The starting design is a 90-residue minibinder that lays its first and third helices against a HEPN domain-containing protein from Sulfolobaceae. Nothing here was measured: all structures and effects on binding come from a structure prediction model.

Target sequence: MNNSALASEFMTRAFRSLNNAKTSYEEGDLTDAISYLYSVVELLSAALLGLYGFYTPCEHKAQMLNVIVSKVNEKEIALIRKLQLLEQRLYPTLLVDESSLKEGSVVARNVETKNLVKEVEDLFELANKVFDEFHS

Starting binder sequence: GKFKLSPEDKEWNKEITKIRLKQVFRKVGGMSEKEIDKFVDSFVDEFVDKYGDNQEMMFLLFDLIRAFKQNADKVSAEEVIRLLKELLNQ

Modelled complex:
């Protein structure tokens, strides 16, 4: 599979995970929503790595984007930084079980997850723009 | 451009990490809530202040916390504290 085909496959999977995160959030399943958001970040990172010929089955893929930082333009650097920041935010959130996610008010918990859904959605749109420009 | 946390993201990392690490100690047992709060709040503040921009160190901490939670019936609070302090002093 060439670099563009691999990256496109990861982008398609990322879009599907983003939709699943939104559905999970709307259904009140915050744990699943956060898990799908983490998957989006990992899949977008895999897509960007794929554009530069890198593939890994290992998680923490946004961290691994450091191997291409010297090869990318400023818009791609901005995307990499946002991916890495969200990876570091979302991964420790996955370590919290359902009972611990209910600490604090339910309303505050829902707002925090809604903000994360929005941030990852914006990140997906940025990634789309980067991929469109890469192929032009 | 180097990876760097904003102050807001640093506080997020501290807050969520404290929640998780306190859960570990509650599951492991052997410490009062007051003892847990005192150790965890201090440790996490120091760790994130020192290593927050170092993703390798932060993810080592996250993975270690995950492993402690998965193995809570096989470790003591003293062992958890010792390993956390060893990581902090890397």

On binder helix 3, Q55, M58, F59 and F62 gather around the target's Q88, while D63 and R66 hydrogen-bond to the target's Y91. On helix 1, D9 and W12 meet target R89, N13 hydrogen-bonds to target Q88, and I16 and R20 cover a largely nonpolar target patch formed by P92, T93, L95 and V96. All mutations are in the binder, and each mutant is built on and compared with the best design so far.

Q: What does D63R do in helix 3?

A: Predicted affinity decreases sharply. D63 hydrogen-bonds to target H60 and Y91, whereas the arginine mutant cannot be placed reliably. A long, positive side chain probably cannot fill the role of a small acceptor beside those rings.

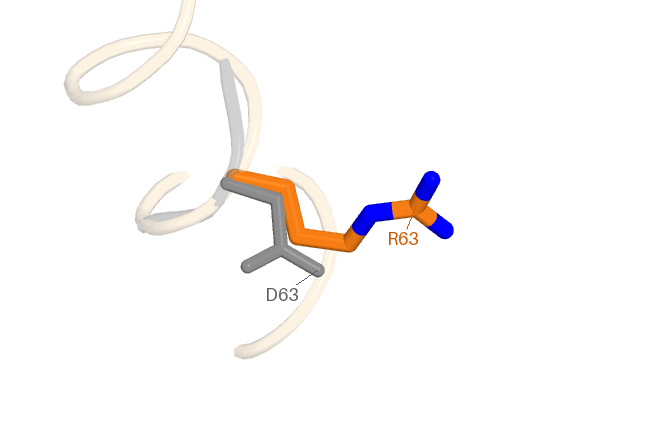
D63R with the old binder laid onto the new pose, the old side chain gray and the new one orange; target residues, blue in other close-ups, are too distant to be drawn. Each close-up shows one of several predicted models, with close polar atoms joined by dashes; the text counts only contacts that most of the models share.

Q: How does N13T+F59K fare?

A: It comes out far behind in the prediction. The mutant shortens the residue that hydrogen-bonds to target Q88 and removes a ring lying against target H60, E87, Q88 and Y91. No trustworthy pose results. Burying a lysine is a plausible cost, but the two effects cannot be separated.

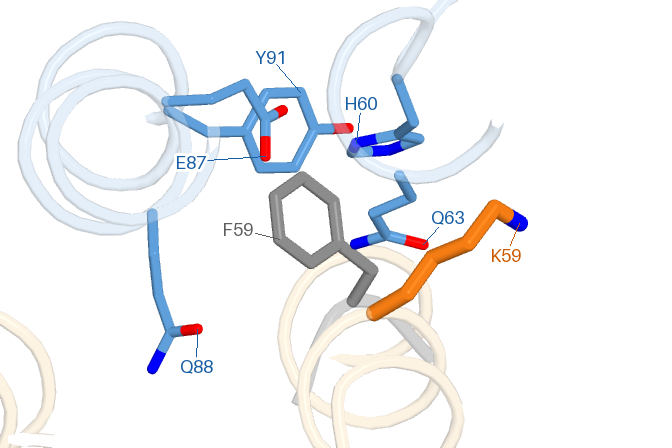
F59K among target H60, Q63, E87, Q88 and Y91.

Q: What about N13F on its own?

A: This mutant is predicted to bind much more weakly, and its placement is uncertain. Phenylalanine cannot make asparagine's side-chain hydrogen bond to target Q88, and its ring may also crowd this closely surrounded spot.

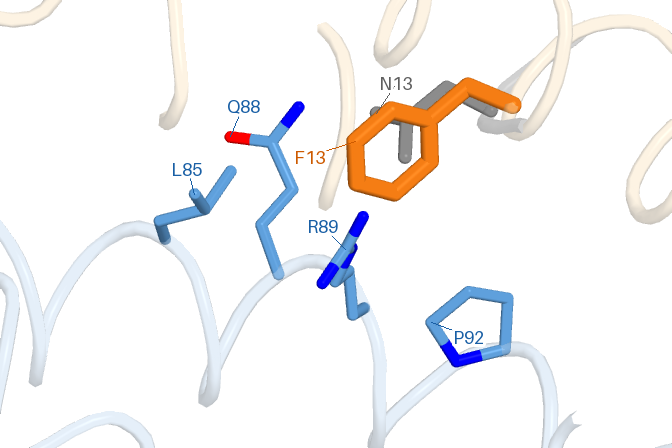
N13F beside target L85, Q88, R89 and P92.

Q: What happens with K2E+F3L, in the N-terminal loop?

A: The pair is computed to be unfavorable. Beforehand, K2 only grazes target R81, while F3 rests on target Q84, L85 and Q88. The new pose is too uncertain to read, though the earlier contacts suggest that position 3 has more to lose.

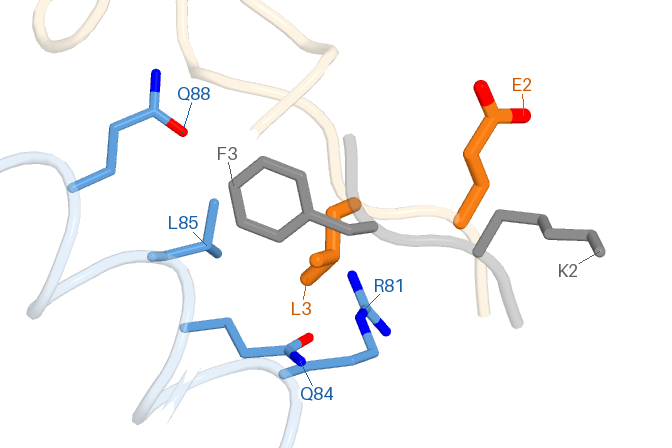
K2E+F3L with target R81, Q84, L85 and Q88.

Q: Q55N keeps the amide on a shorter side chain. What is the effect?

A: Predicted affinity decreases. Q55 lies against target Q63 and hydrogen-bonds to target Q88 and the backbone of Q84. The mutant has no dependable pose, but asparagine may simply be too short to reach these partners together.

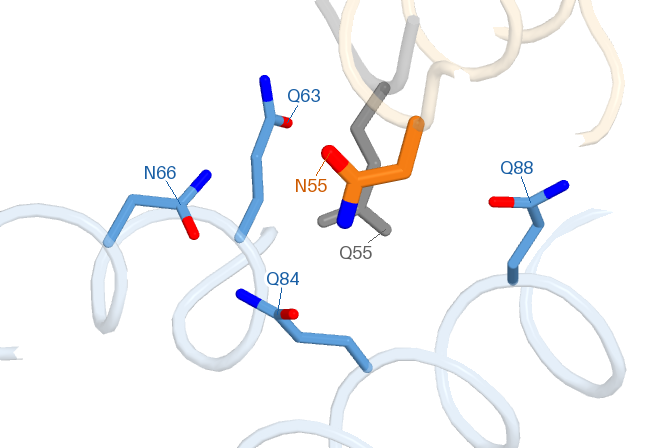
Q55N near target Q63, N66, Q84 and Q88.

Q: How does F62I compare?

A: It falls far behind in the prediction, with no clear docking arrangement. F62 sits against target Q88, Y91 and P92. Isoleucine is also hydrophobic, so the size and flat shape of the ring seem to matter here.

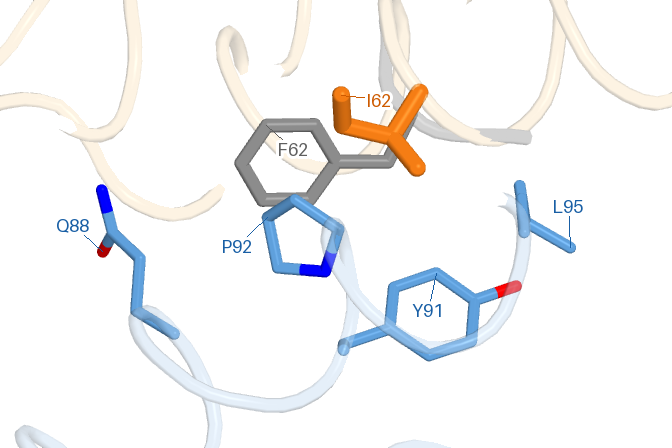
F62I with target Q88, Y91, P92 and L95.

Q: What comes of G1S+I16V?

A: Predicted affinity increases, and this becomes the best design so far. G1 hardly reaches target R81, whereas S1 hydrogen-bonds to it through the binder backbone. The smaller V16 stays on target P92 and T93 but lets go of V96. Nearby, binder W12 gains contact with target L116, and binder N13 adds a hydrogen bond to the backbone of target Q88. Helix 1 may settle more comfortably, though neither mutation can be credited alone. Both are carried forward.

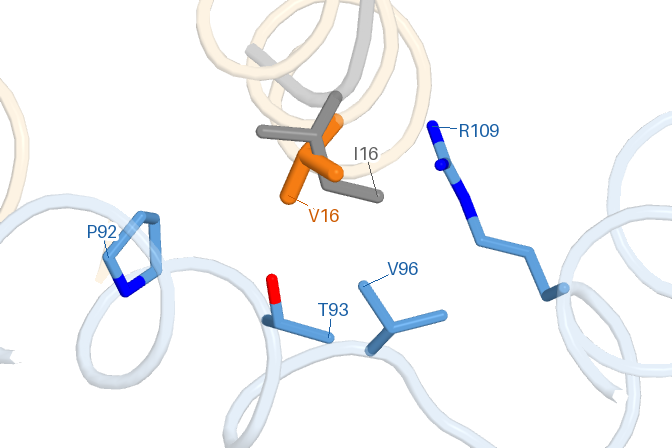
I16V beside target P92, T93, V96 and R109.

Q: What does F3L do with K2 left in place?

A: The mutant is predicted to bind more weakly. Leucine still touches target Q84 and L85 but no longer reaches Q88. Binder N13 also loses its bond to the backbone of target Q88, and binder F59 leaves target Q63. The larger ring may help seat its neighbors, and its loss could account for the K2E+F3L result.

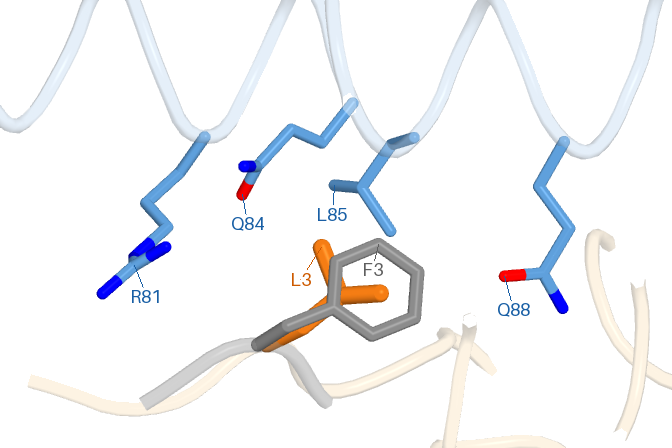
F3L with target R81, Q84, L85 and Q88.

Q: And F3N+D63V?

A: This combination is computed to be strongly unfavorable, and the binder finds no convincing position. A small polar residue replaces the ring lying on target Q84, L85 and Q88, while valine cannot make the hydrogen bonds to target H60 and Y91 seen in the starting design. Given the single mutations at these positions, both changes may contribute.

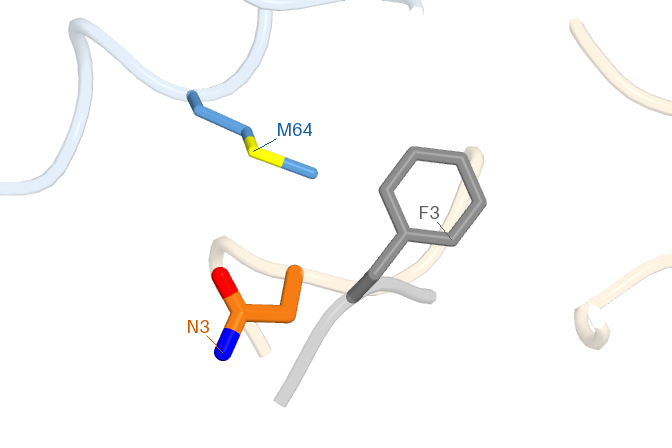
F3N with the old binder laid onto the new pose, and target M64 drawn.

Q: What follows when E15G+E56G removes two acidic side chains?

A: Predicted affinity is essentially unchanged, and the mutations are not kept. E15 forms a salt bridge with target R109, whereas G15 merely brushes target V106 and V107. Position 56 skims target Q63 either way. Binder N13 loses its bond to the Q88 backbone, and binder Q55 its bonds to target Q84 and Q88. The contacts do not explain why these losses cost so little.

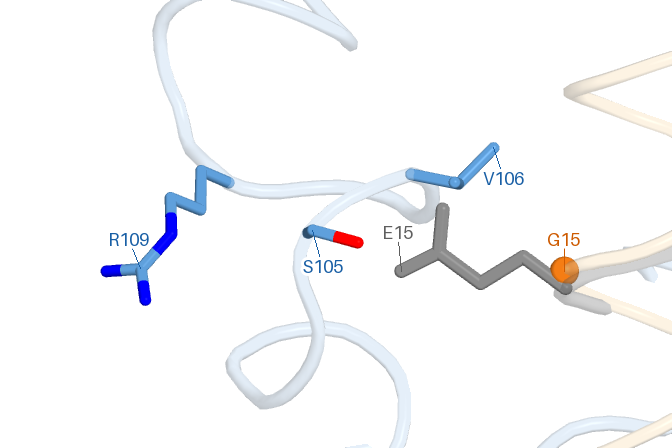
E15G near target S105, V106 and R109.

Q: How does E56P, early in helix 3, turn out?

A: It comes out ahead in the prediction and joins G1S+I16V in the best design so far. Proline, like glutamate, makes only glancing contact with target Q63, so the contacts offer no explanation. Proline often suits the first turn of a helix, and it might steady the backbone that presents binder Q55 and F59.

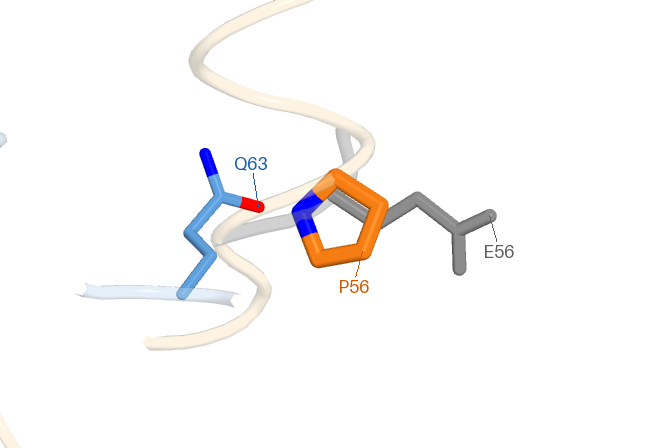
E56P beside target Q63.

Q: What is the result of N13M+F59A?

A: Predicted affinity decreases steeply, and the modelled pose is unreliable. Methionine lacks the amide with which N13 bonds to the side chain and backbone of target Q88. Alanine cannot span target H60, Q63, E87, Q88 and Y91 as F59 does. Either loss, or both, could be responsible.

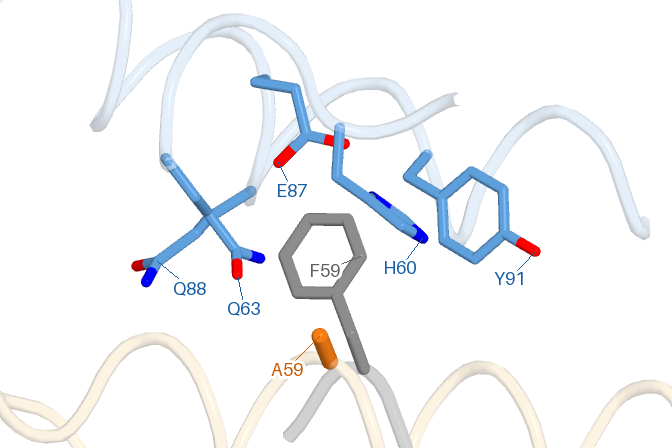
F59A among target H60, Q63, E87, Q88 and Y91.

Q: Where does Q55R+K69M land?

A: It lands far behind in the prediction. R55 retains hydrogen bonds to target Q84 and Q88 and adds a salt bridge to target E87, but leaves Q63. K69 has no stable partner at this stage, and M69 only grazes target D97. On helix 1, V16 gains contact with target V107 and R20 bonds to the backbone of target P92 and T93, while N13 loses its bond to the Q88 backbone. These changes do not readily explain so large a drop, and they show that a new salt bridge is no guarantee of improvement.

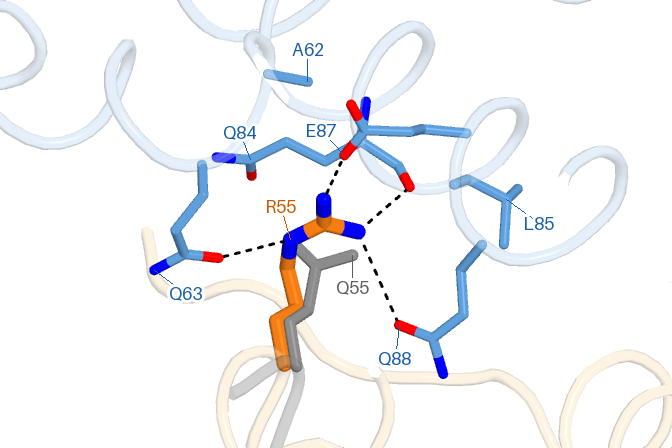
Q55R with target Q63, Q84, L85, E87 and Q88.

Q: N13Q+R66K makes two conservative swaps. What do they do?

A: Together they are computed to be unfavorable. Q13 preserves the hydrogen bonds to target Q88 and also presses against it, and K66 touches target L95 as R66 does. Binder R20 and K69 gain bonds to the target backbone, but binder W12 loses its hydrogen bond to target T93 and its contact with L116. A small shift of helix 1 may be the cost, though it cannot be assigned to either mutation.

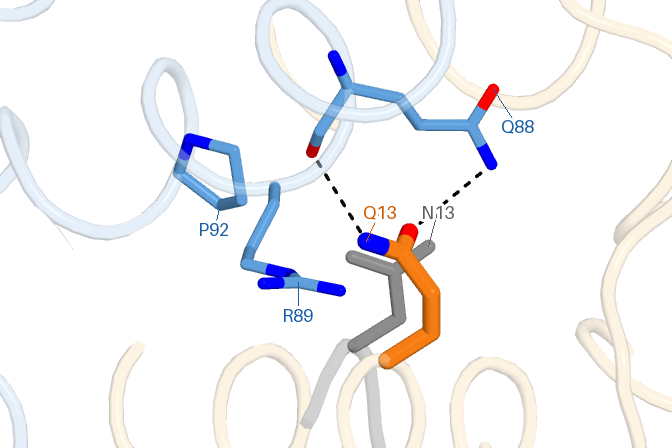
N13Q beside target Q88, R89 and P92.

Q: What if D9E lengthens an acid on helix 1?

A: The mutant is predicted to bind more weakly. D9 forms a salt bridge with target R89, while E9 lies against target L85 instead. The charge is the same, so the extra length probably carries the carboxylate away from its partner.

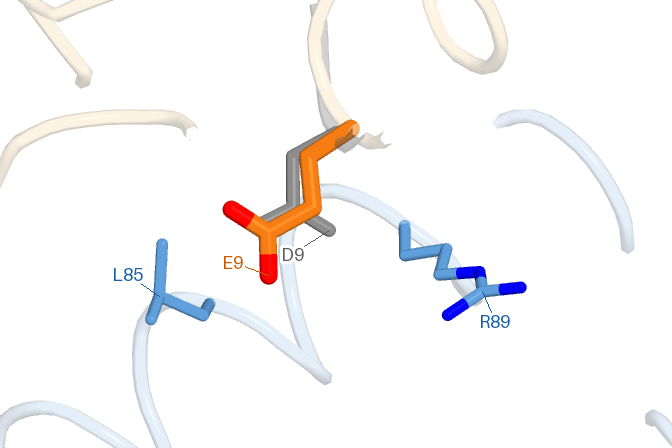
D9E with target L85 and R89.

Q: How does D9L+F62L perform?

A: Predicted affinity decreases greatly, and no well-defined complex emerges. L9 cannot form the salt bridge to target R89, and L62 lacks the aromatic face that meets target Q88, Y91 and P92. This agrees with D9E and F62I, although each leucine's share is unknown.

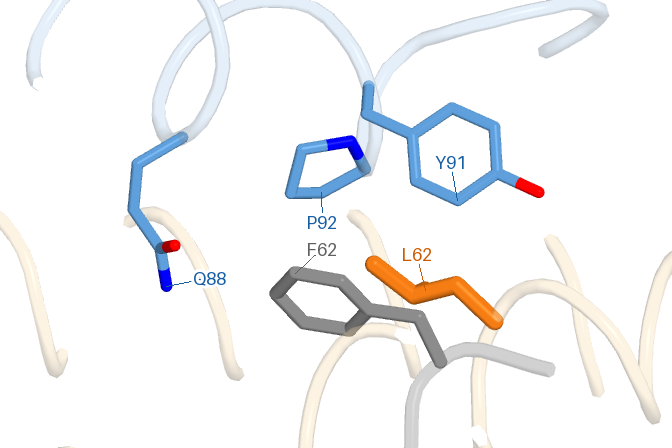
F62L against target Q88, Y91 and P92.

Q: What does R20A change?

A: The mutant is predicted to bind more tightly, and the mutation is kept. R20 stretches over target P92, L95 and V96, whereas alanine touches only L95. Around it, binder I19 now meets target V96, binder I65 meets target L95, and binder D63 hydrogen-bonds to target H60. Packing of binder W12 on target L116 and of binder D63 on target Y91 is lost. Removing a bulky charged group probably lets hydrophobic neighbors close in on this nonpolar patch.

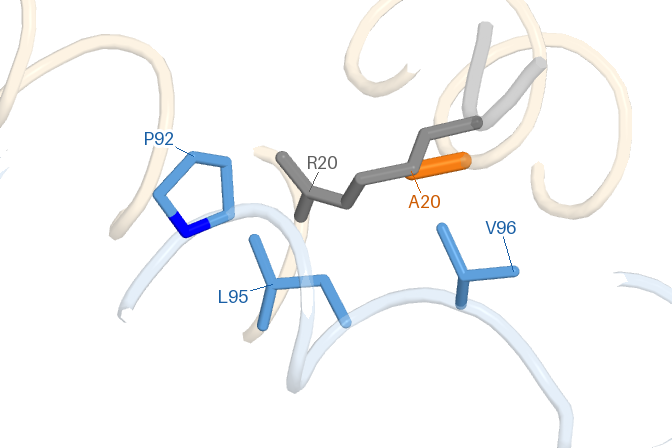
R20A beside target P92, L95 and V96.

Q: Which design is best overall?

A: The design carrying G1S+I16V+R20A+E56P, which comes out far ahead of the start in the prediction and has a confidently modelled interface.

Its sequence: SKFKLSPEDKEWNKEVTKIALKQVFRKVGGMSEKEIDKFVDSFVDEFVDKYGDNQPMMFLLFDLIRAFKQNADKVSAEEVIRLLKELLNQ

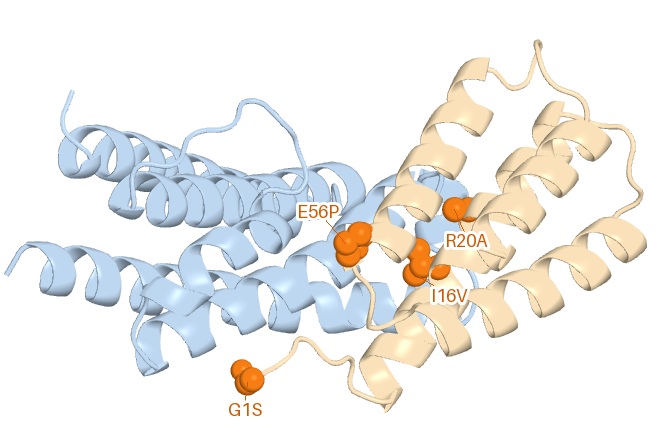
The whole final complex, with the target pale blue, the binder pale orange and the side chains that differ from the start as orange spheres.

Q: What does this target want from a binder?

A: The predictions favor aromatic rings around the target's Q88 and Y91, supplied by binder F3, F59 and F62. Aliphatic replacements fall behind at positions 3 and 62. The case for F59 is less direct, since it changes only alongside N13.

They also favor polar side chains of a particular length: binder N13 and Q55 for target Q88, D63 for target H60 and Y91, and aspartate over glutamate at position 9 near target R89. In the final model, binder W12 lies on target R89 and T93, while binder R66 and K69 pair with target E59 and D97, although no single mutation tests these roles.

Over target P92, L95 and V96, the favored surface is compact and nonpolar, with binder A20 accompanied by V16, I19 and I65. Proline suits binder position 56. The changes to avoid, going by the predictions, are removing the central rings, altering the reach of the hydrogen-bonding side chains, and placing a bulky arginine at binder position 20 or 63.